The site on this HTH luxR-type domain-containing protein from Prolixibacteraceae poses a problem of mixed chemistry. Its helices present aliphatic and aromatic side chains beside arginines, lysines and glutamates, so a binder must cover greasy surface while leaving charged groups paired or solvated. All structures and binding outcomes here are computed, not measured.

Target sequence: MNSFEENNLFENIQQGDEKAFEKLFKLYYGYLCNFATKIIADDVAAEEIVQEFFVKFWERRADLKVETSLKNYLFRSVKNLCLNYIKHSNIKLLHAQKVIAESETNSFNNDYIEVDLAADIAKSIEELPEKRREIFRLSREEGLKYREIAEKLNISIKTVEAQMSLAIKSLRDKLKKYNTFIFYFFVSRTKNI

Starting design, an 86-residue helical minibinder: SEKEAFLIFMTIIDIMIEEYKENGPVDAFIYGYFFLPVLKKLAKRFPKLSEFLELLEKNVFRAISSDSDEGVKEFEETYDKLREKR

A model of the two together, with the target as the first chain:
Amino acid sequence: MNSFEENNLFENIQQGDEKAFEKLFKLYYGYLCNFATKIIADDVAAEEIVQEFFVKFWERRADLKVETSLKNYLFRSVKNLCLNYIKHSNIKLLHAQKVIAESETNSFNNDYIEVDLAADIAKSIEELPEKRREIFRLSREEGLKYREIAEKLNISIKTVEAQMSLAIKSLRDKLKKYNTFIFYFFVSRTKNI
Amino acid sequence: SEKEAFLIFMTIIDIMIEEYKENGPVDAFIYGYFFLPVLKKLAKRFPKLSEFLELLEKNVFRAISSDSDEGVKEFEETYDKLREKR
């Protein structure tokens, strides 16, 4: 959902449109729960925090002033609630241990995402202009420092830096098509939507 | 191959950093979380990447929590060091 559609959705919610609120909830609930779980390392408490956030959001809807994007407001608000939860509990040690454990046990649908994404990234790299692709591969595949690349290719280090910046921006732009899919993917993986 | 796995891993990280710089930590987190299964599978097969993945997840949380670019700087410095020691 683009920024214009988000602003329109928020205005409708402020006017009491329950269908607009349900749409926002379905769109962001899963993302916010996963985000909260990463912060507090307790998926039950994370879900409760996000649920309570949406209740208060609906109750206070008419008085809310959102100066930034609605998406940023939602995530910042949930983050602050999670930080307050941590402050009132003695979970600093558990949080560190849980973050380490979760890095090994994340259960999103790995196999089908990996096949599509890894291939698309590889294809995007191959679609870079030949000189830019060579510089990018020397840095990221072969692990050469920028100075070493400049020396190997007999070009200035400033040229290496410029080509790397252009490569990264081009690769990011080619993968922007996944922005909408990324949001729907997370929504579809949450059991509350 | 290990080199090709490293290429994919580092490309994902480059994209996340660029997203952070342009759109802030929330969008970078969403991108990173979407790519996380690929990163974890690569790190499982190539242990050199496991340490970097752990630091990535830690530094992404710090960046989001601090509402500052200090976490991004630490992340970029860590990324550069790991690339150099590869």

## Variant 1

The complex with the binder bearing p.Asp27Lys+p.Phe34Tyr+p.Tyr79Ser is predicted to be far looser than with the starting design. In binder helix 2, Phe34 lies against target Leu117, Phe181, Ile182 and Phe185; tyrosine gains Tyr178 but loses the last two. Binder Ser79 gives up the hydrogen bond to target Arg140, while Lys27 adds little. Either loss could be responsible.

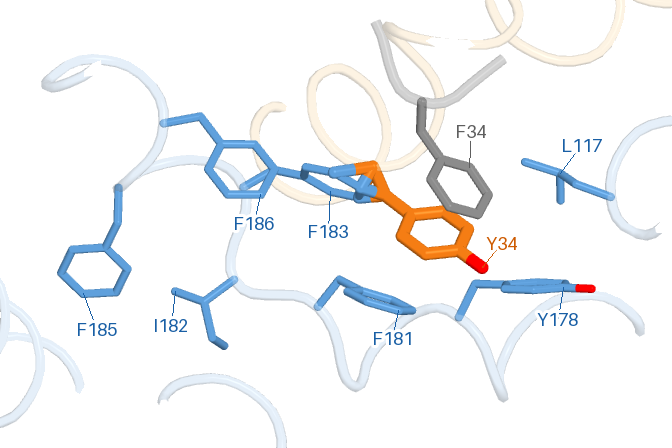
Binder p.Phe34Tyr near target Leu117, Tyr178, Phe181 and Ile182, with the old side chain gray, the new orange and target residues blue. Only one of the repeated predictions is pictured each time, with dashes for its possible hydrogen bonds; a bond that most other predictions lack is treated as absent in the text.

## Variant 2

The p.Ile15Tyr+p.Glu18Ala+p.Tyr31Trp mutant is expected to bind about as avidly as the running best. In binder helix 1, Tyr15 loses target Leu171, and Ala18 loses Ile168 and Lys169. Binder Trp31 trades a hydrogen bond for broader packing across target Leu175, Tyr178, Asn179 and Ile182. Gains and losses may cancel.

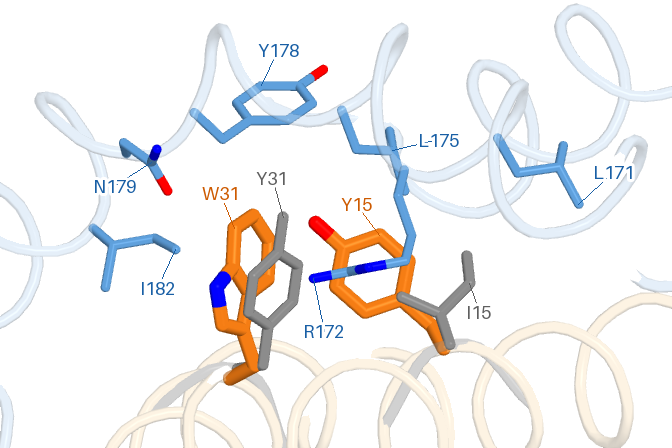
Binder p.Tyr31Trp and p.Ile15Tyr near target Arg172, Leu175 and Ile182, with the old binder overlaid on the new pose.

## Variant 3

Bearing p.Asp27Glu+p.Phe34Lys, the binder is predicted to bind less strongly. Its Glu27 gains a salt bridge to target Lys71, but its Lys34 leaves the hydrophobic cluster for Tyr178 and Asn179, and the pose shifts. A charged side chain probably replaces the ring poorly on that greasy surface.

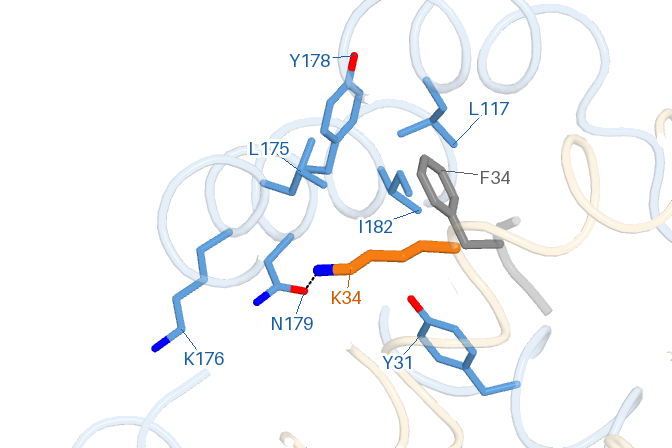
Binder p.Phe34Lys near target Leu117, Tyr178 and Asn179.

## Variant 4

For p.Asn23Asp+p.Lys41Met, predicted binding persists essentially unchanged. Binder Asp23 pairs with target Arg172 as binder Glu22 loses that salt bridge, and Met41 forfeits the bridge to target Glu114. These peripheral ion pairs seem exchangeable, perhaps because water competes for them.

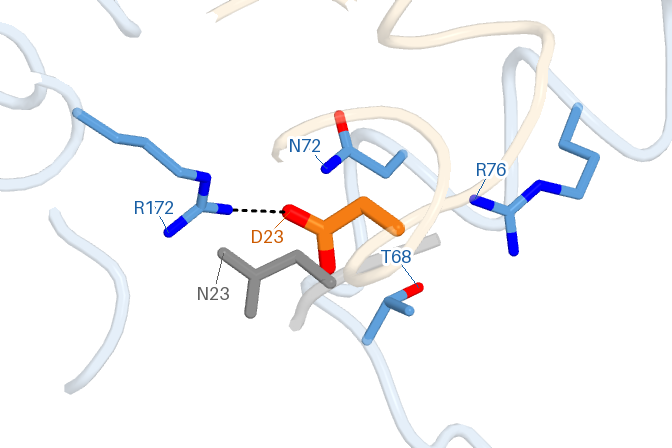
Binder p.Asn23Asp near target Arg76 and Arg172.

## Variant 5

Introduced into this binder, p.Leu7Phe+p.Phe35Leu is a large setback for predicted binding. Originally, binder Leu7 nestles among target Ile125, Phe136, Arg140 and Glu141, and binder Phe35 covers Leu117. The variant cannot be placed reliably, so crowding at position 7 and lost coverage at 35 remain conjectures.

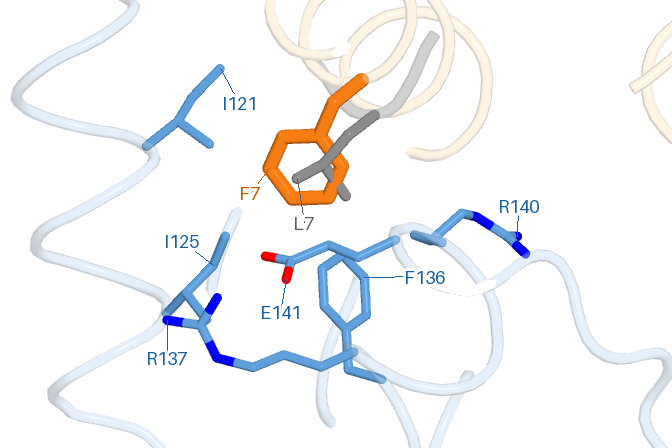
Binder p.Leu7Phe near target Ile125, Phe136, Arg140 and Glu141.

## Variant 6

Given p.Glu18Tyr+p.Asp27Glu+p.Tyr31Phe, the model expects improved binding. Binder Tyr18 keeps glutamate's neighbours, target Ile168, Lys169 and Arg172, whose carbon chains may suit a ring. Binder Phe31 lacks the hydrogen bond to target Asn179 and moves from Ile182 to Arg172 and Leu175. Glu27 finds no lasting partner. All three enter the running best, their separate contributions unknown.

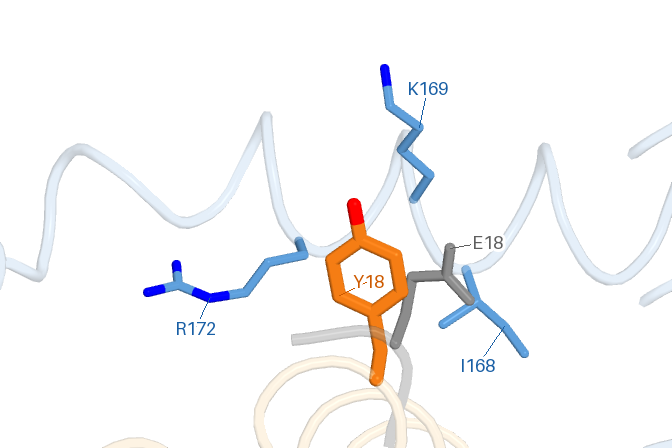
Binder p.Glu18Tyr beside target Ile168, Lys169 and Arg172.

## Variant 7

With p.Tyr33Val+p.Phe34Asn+p.Pro37Lys, the modelled complex is looser than with the running best. Binder Asn34 hydrogen-bonds to target Tyr31, Tyr178 and Asn179 but abandons Leu117 and Phe181. In the shifted pose, binder Val33 exchanges target Phe186 for Tyr31 and Ile182, and binder Lys37 reaches Glu114. The new polar contacts apparently cannot replace hydrophobic burial.

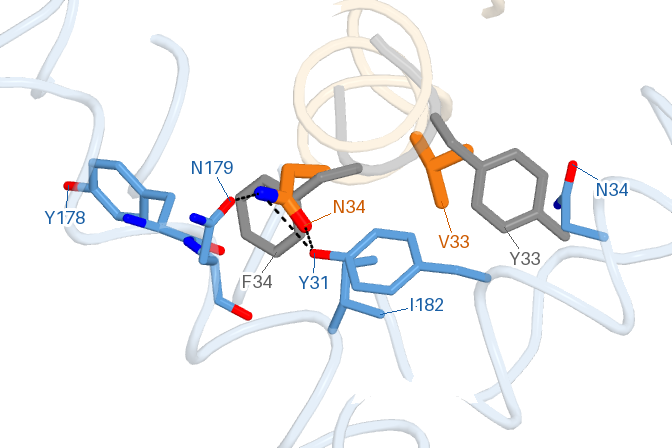
Binder p.Phe34Asn and p.Tyr33Val near target Tyr31, Asn179 and Ile182, with the old binder overlaid on the new pose.

## Variant 8

The p.Leu7Arg+p.Thr11Val+p.Ile12His mutant is predicted to bind far less avidly. The original helix 1 residues together cover target Ile121, Ile125 and Phe136; no trustworthy pose emerges for their replacements. Arginine and histidine plausibly bring too much polarity to this patch, and valine's effect cannot be separated.

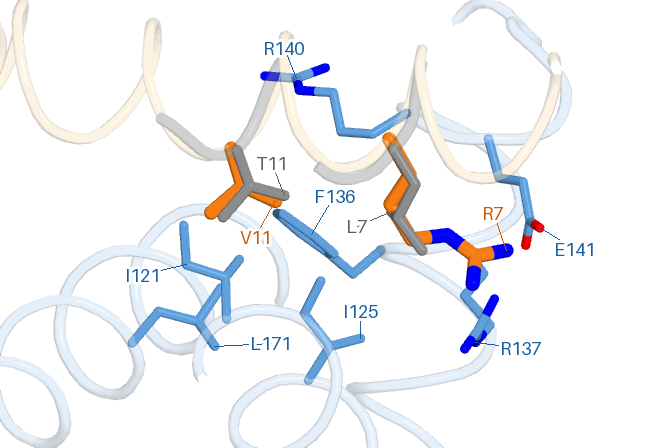
Binder p.Leu7Arg and p.Thr11Val, overlaid on the earlier pose, near target Ile121, Ile125 and Phe136.

## Variant 9

Bearing p.Tyr33Asp+p.Phe34Trp+p.Lys41Glu, the binder is expected to bind less strongly. Its Trp34 leaves target Leu117, Tyr178 and Phe181 for Tyr31, Asn179 and Phe183 as the pose shifts. Binder Asp33 swaps target Phe186 for a hydrogen bond to Asn34, and position 41 stays unengaged. Aromaticity alone seems insufficient at position 34.

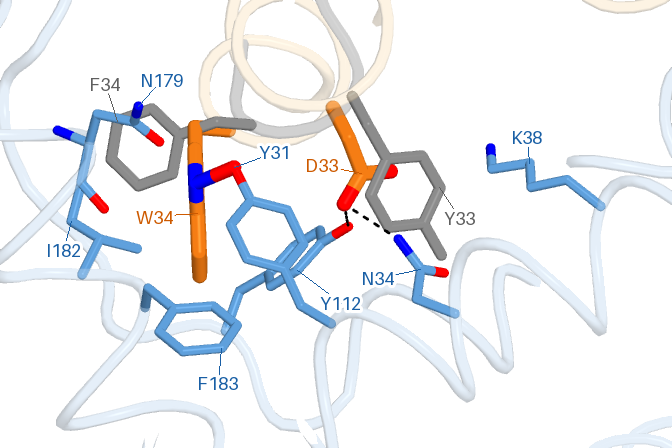
Binder p.Phe34Trp and p.Tyr33Asp near target Tyr31, Asn34 and Ile182, with the old binder overlaid on the new pose.

## Variant 10

For p.Met10Phe+p.Ile15Leu, predicted binding improves, and both join the running best. Their target partners stay the same: Arg140 for Phe10, and Leu171 and Arg172 for Leu15. The pose adjusts, bringing binder Phe31 onto target Ile182 and binder Glu84 onto Lys145. A ring against arginine or a better-fitting aliphatic branch could help, but the contacts do not settle it.

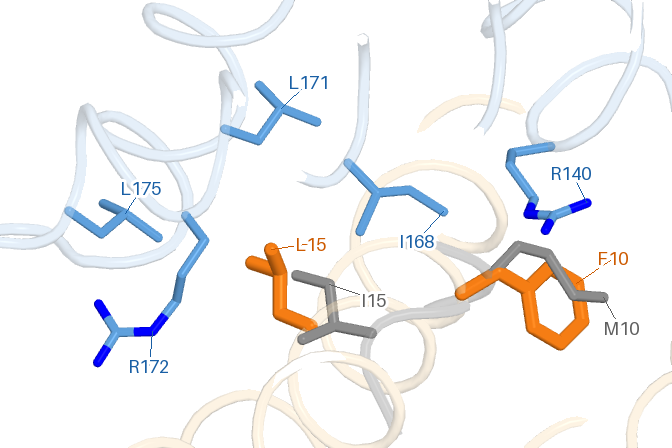
Binder p.Ile15Leu and p.Met10Phe near target Arg140, Leu171 and Arg172.

## Variant 11

Introducing p.Phe31Asn+p.Glu84Gln is a severe setback for computed binding. Binder Gln84 retains target Lys145, but binder Asn31 trades Arg172 and Ile182 for Thr180, and the pose moves. Replacing a broad nonpolar ring with a small amide is the likelier cause, though the lost charge may contribute.

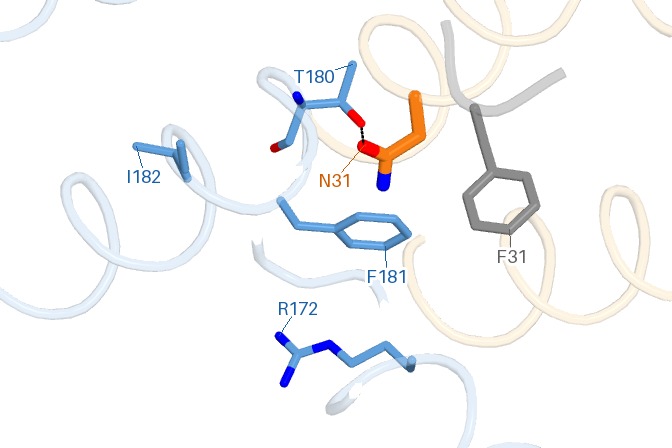
Binder p.Phe31Asn near target Arg172, Thr180 and Ile182.

## Variant 12

Given p.Phe10Arg+p.Leu36Phe, the model expects essentially unaltered binding. Binder Arg10 still lies against target Arg140 and adds a hydrogen bond to its backbone, perhaps offsetting the like charges. Neither side chain at binder position 36 holds a target contact. The running best keeps Phe10, although a ring seems optional there.

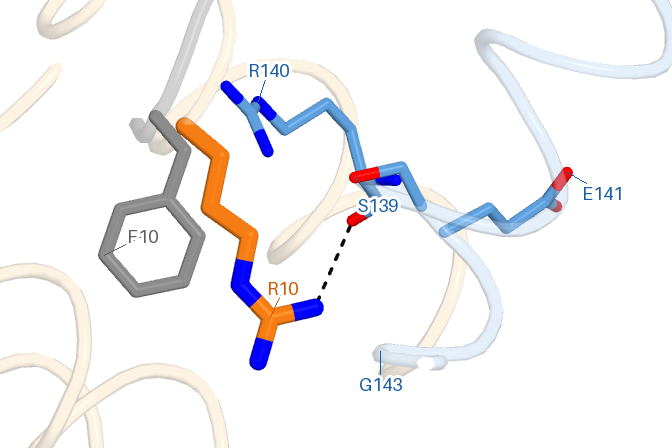
Binder p.Phe10Arg near target Ser139, Arg140 and Glu141.

## Variant 13

The complex bearing p.Tyr33Val+p.Ile64Leu+p.Glu84Thr is predicted to be tighter, and all three carry forward. Binder Val33 touches target Lys38, where tyrosine reached Ser103, Phe185, Phe186 and Arg189. Binder Leu64 stays off the interface, and Thr84 keeps target Lys145. The smaller side chains may let the binder reseat: its Tyr79 hydrogen-bonds to target Arg140 again, and its Arg83 to the Ser139 backbone. Variant 7 also contains Val33, suggesting that its setback stems from the accompanying substitutions.

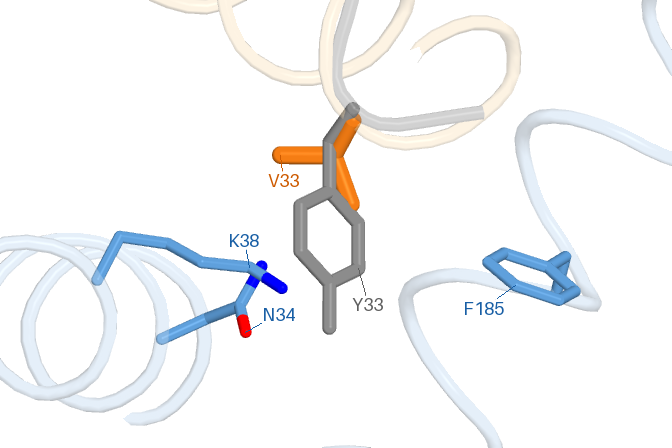
Binder p.Tyr33Val near target Asn34, Lys38 and Phe185, with the old binder overlaid on the new pose.

## Variant 14

The p.Asp14Glu+p.Phe31Tyr+p.Arg83Asn mutant is expected to bind far less avidly. Binder Glu14 preserves the salt bridge to target Arg140, while binder Tyr31 loses Ile182. In helix 4, Asn83 only grazes target Arg140 and lacks arginine's hydrogen bonds to Ser139 and Leu144. The shorter reach is a plausible cause, though not an isolated one.

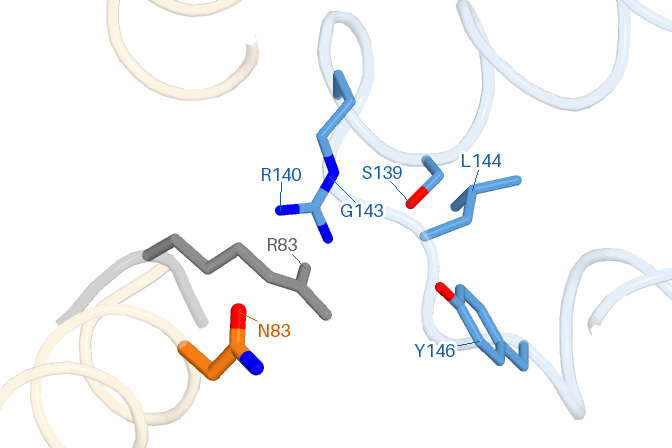
Binder p.Arg83Asn near target Ser139, Arg140 and Leu144.

## Variant 15

Bearing p.Lys40Arg+p.Ser68Thr, the binder has about the same predicted binding strength. Neither position engages the target consistently before or after, which fits the neutral result of these conservative substitutions.

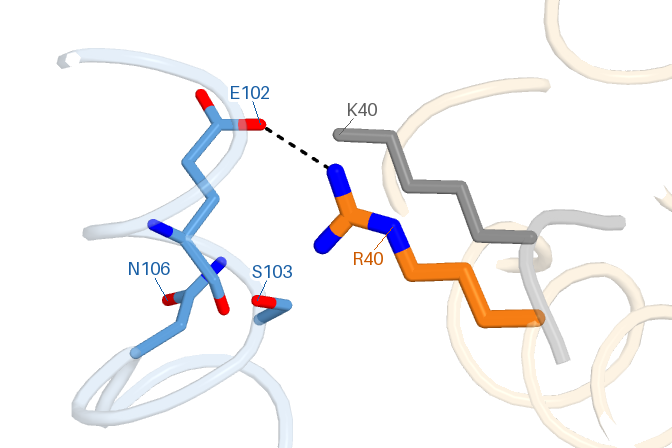
Binder p.Lys40Arg with target Glu102, Ser103 and Asn106.

## The resulting design

Variant 13 is the overall best, with a confidently modelled interface and far better predicted binding than the start. It carries p.Met10Phe+p.Ile15Leu+p.Glu18Tyr+p.Asp27Glu+p.Tyr31Phe+p.Tyr33Val+p.Ile64Leu+p.Glu84Thr.

Final sequence: SEKEAFLIFFTIIDLMIYEYKENGPVEAFIFGVFFLPVLKKLAKRFPKLSEFLELLEKNVFRALSSDSDEGVKEFEETYDKLRTKR

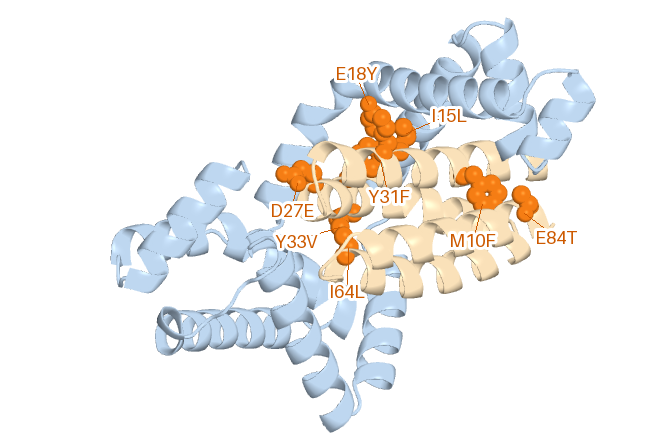
The final complex, with the target pale blue, the binder pale orange and side chains differing from the start as orange spheres.

The predictions favor two closely fitted hydrophobic contacts. Binder Leu7, Ile8, Thr11 and Ile12 cover the target's Ile121, Ile125 and Phe136 patch, while binder Phe34 and Phe35 cover Leu117, with Phe34 extending to Tyr178, Phe181, Ile182 and Phe185. Between them, the favored design sets binder Leu15, Tyr18 and Phe31 around target Arg172.

Around target Arg140, the predictions favor an acid at binder position 14, a hydrogen-bonding tyrosine at 79 and an arginine at 83 long enough to reach the target backbone. Binder position 33 can be small, and positions 10, 36, 40 and 68 appear tolerant.

The predictions argue against bulk or charge at binder position 7, a small polar residue at 31, and tyrosine, lysine, asparagine or tryptophan at 34, although each was tested only alongside other substitutions. Above all, they disfavor trading hydrophobic packing for extra polar contacts at the rim.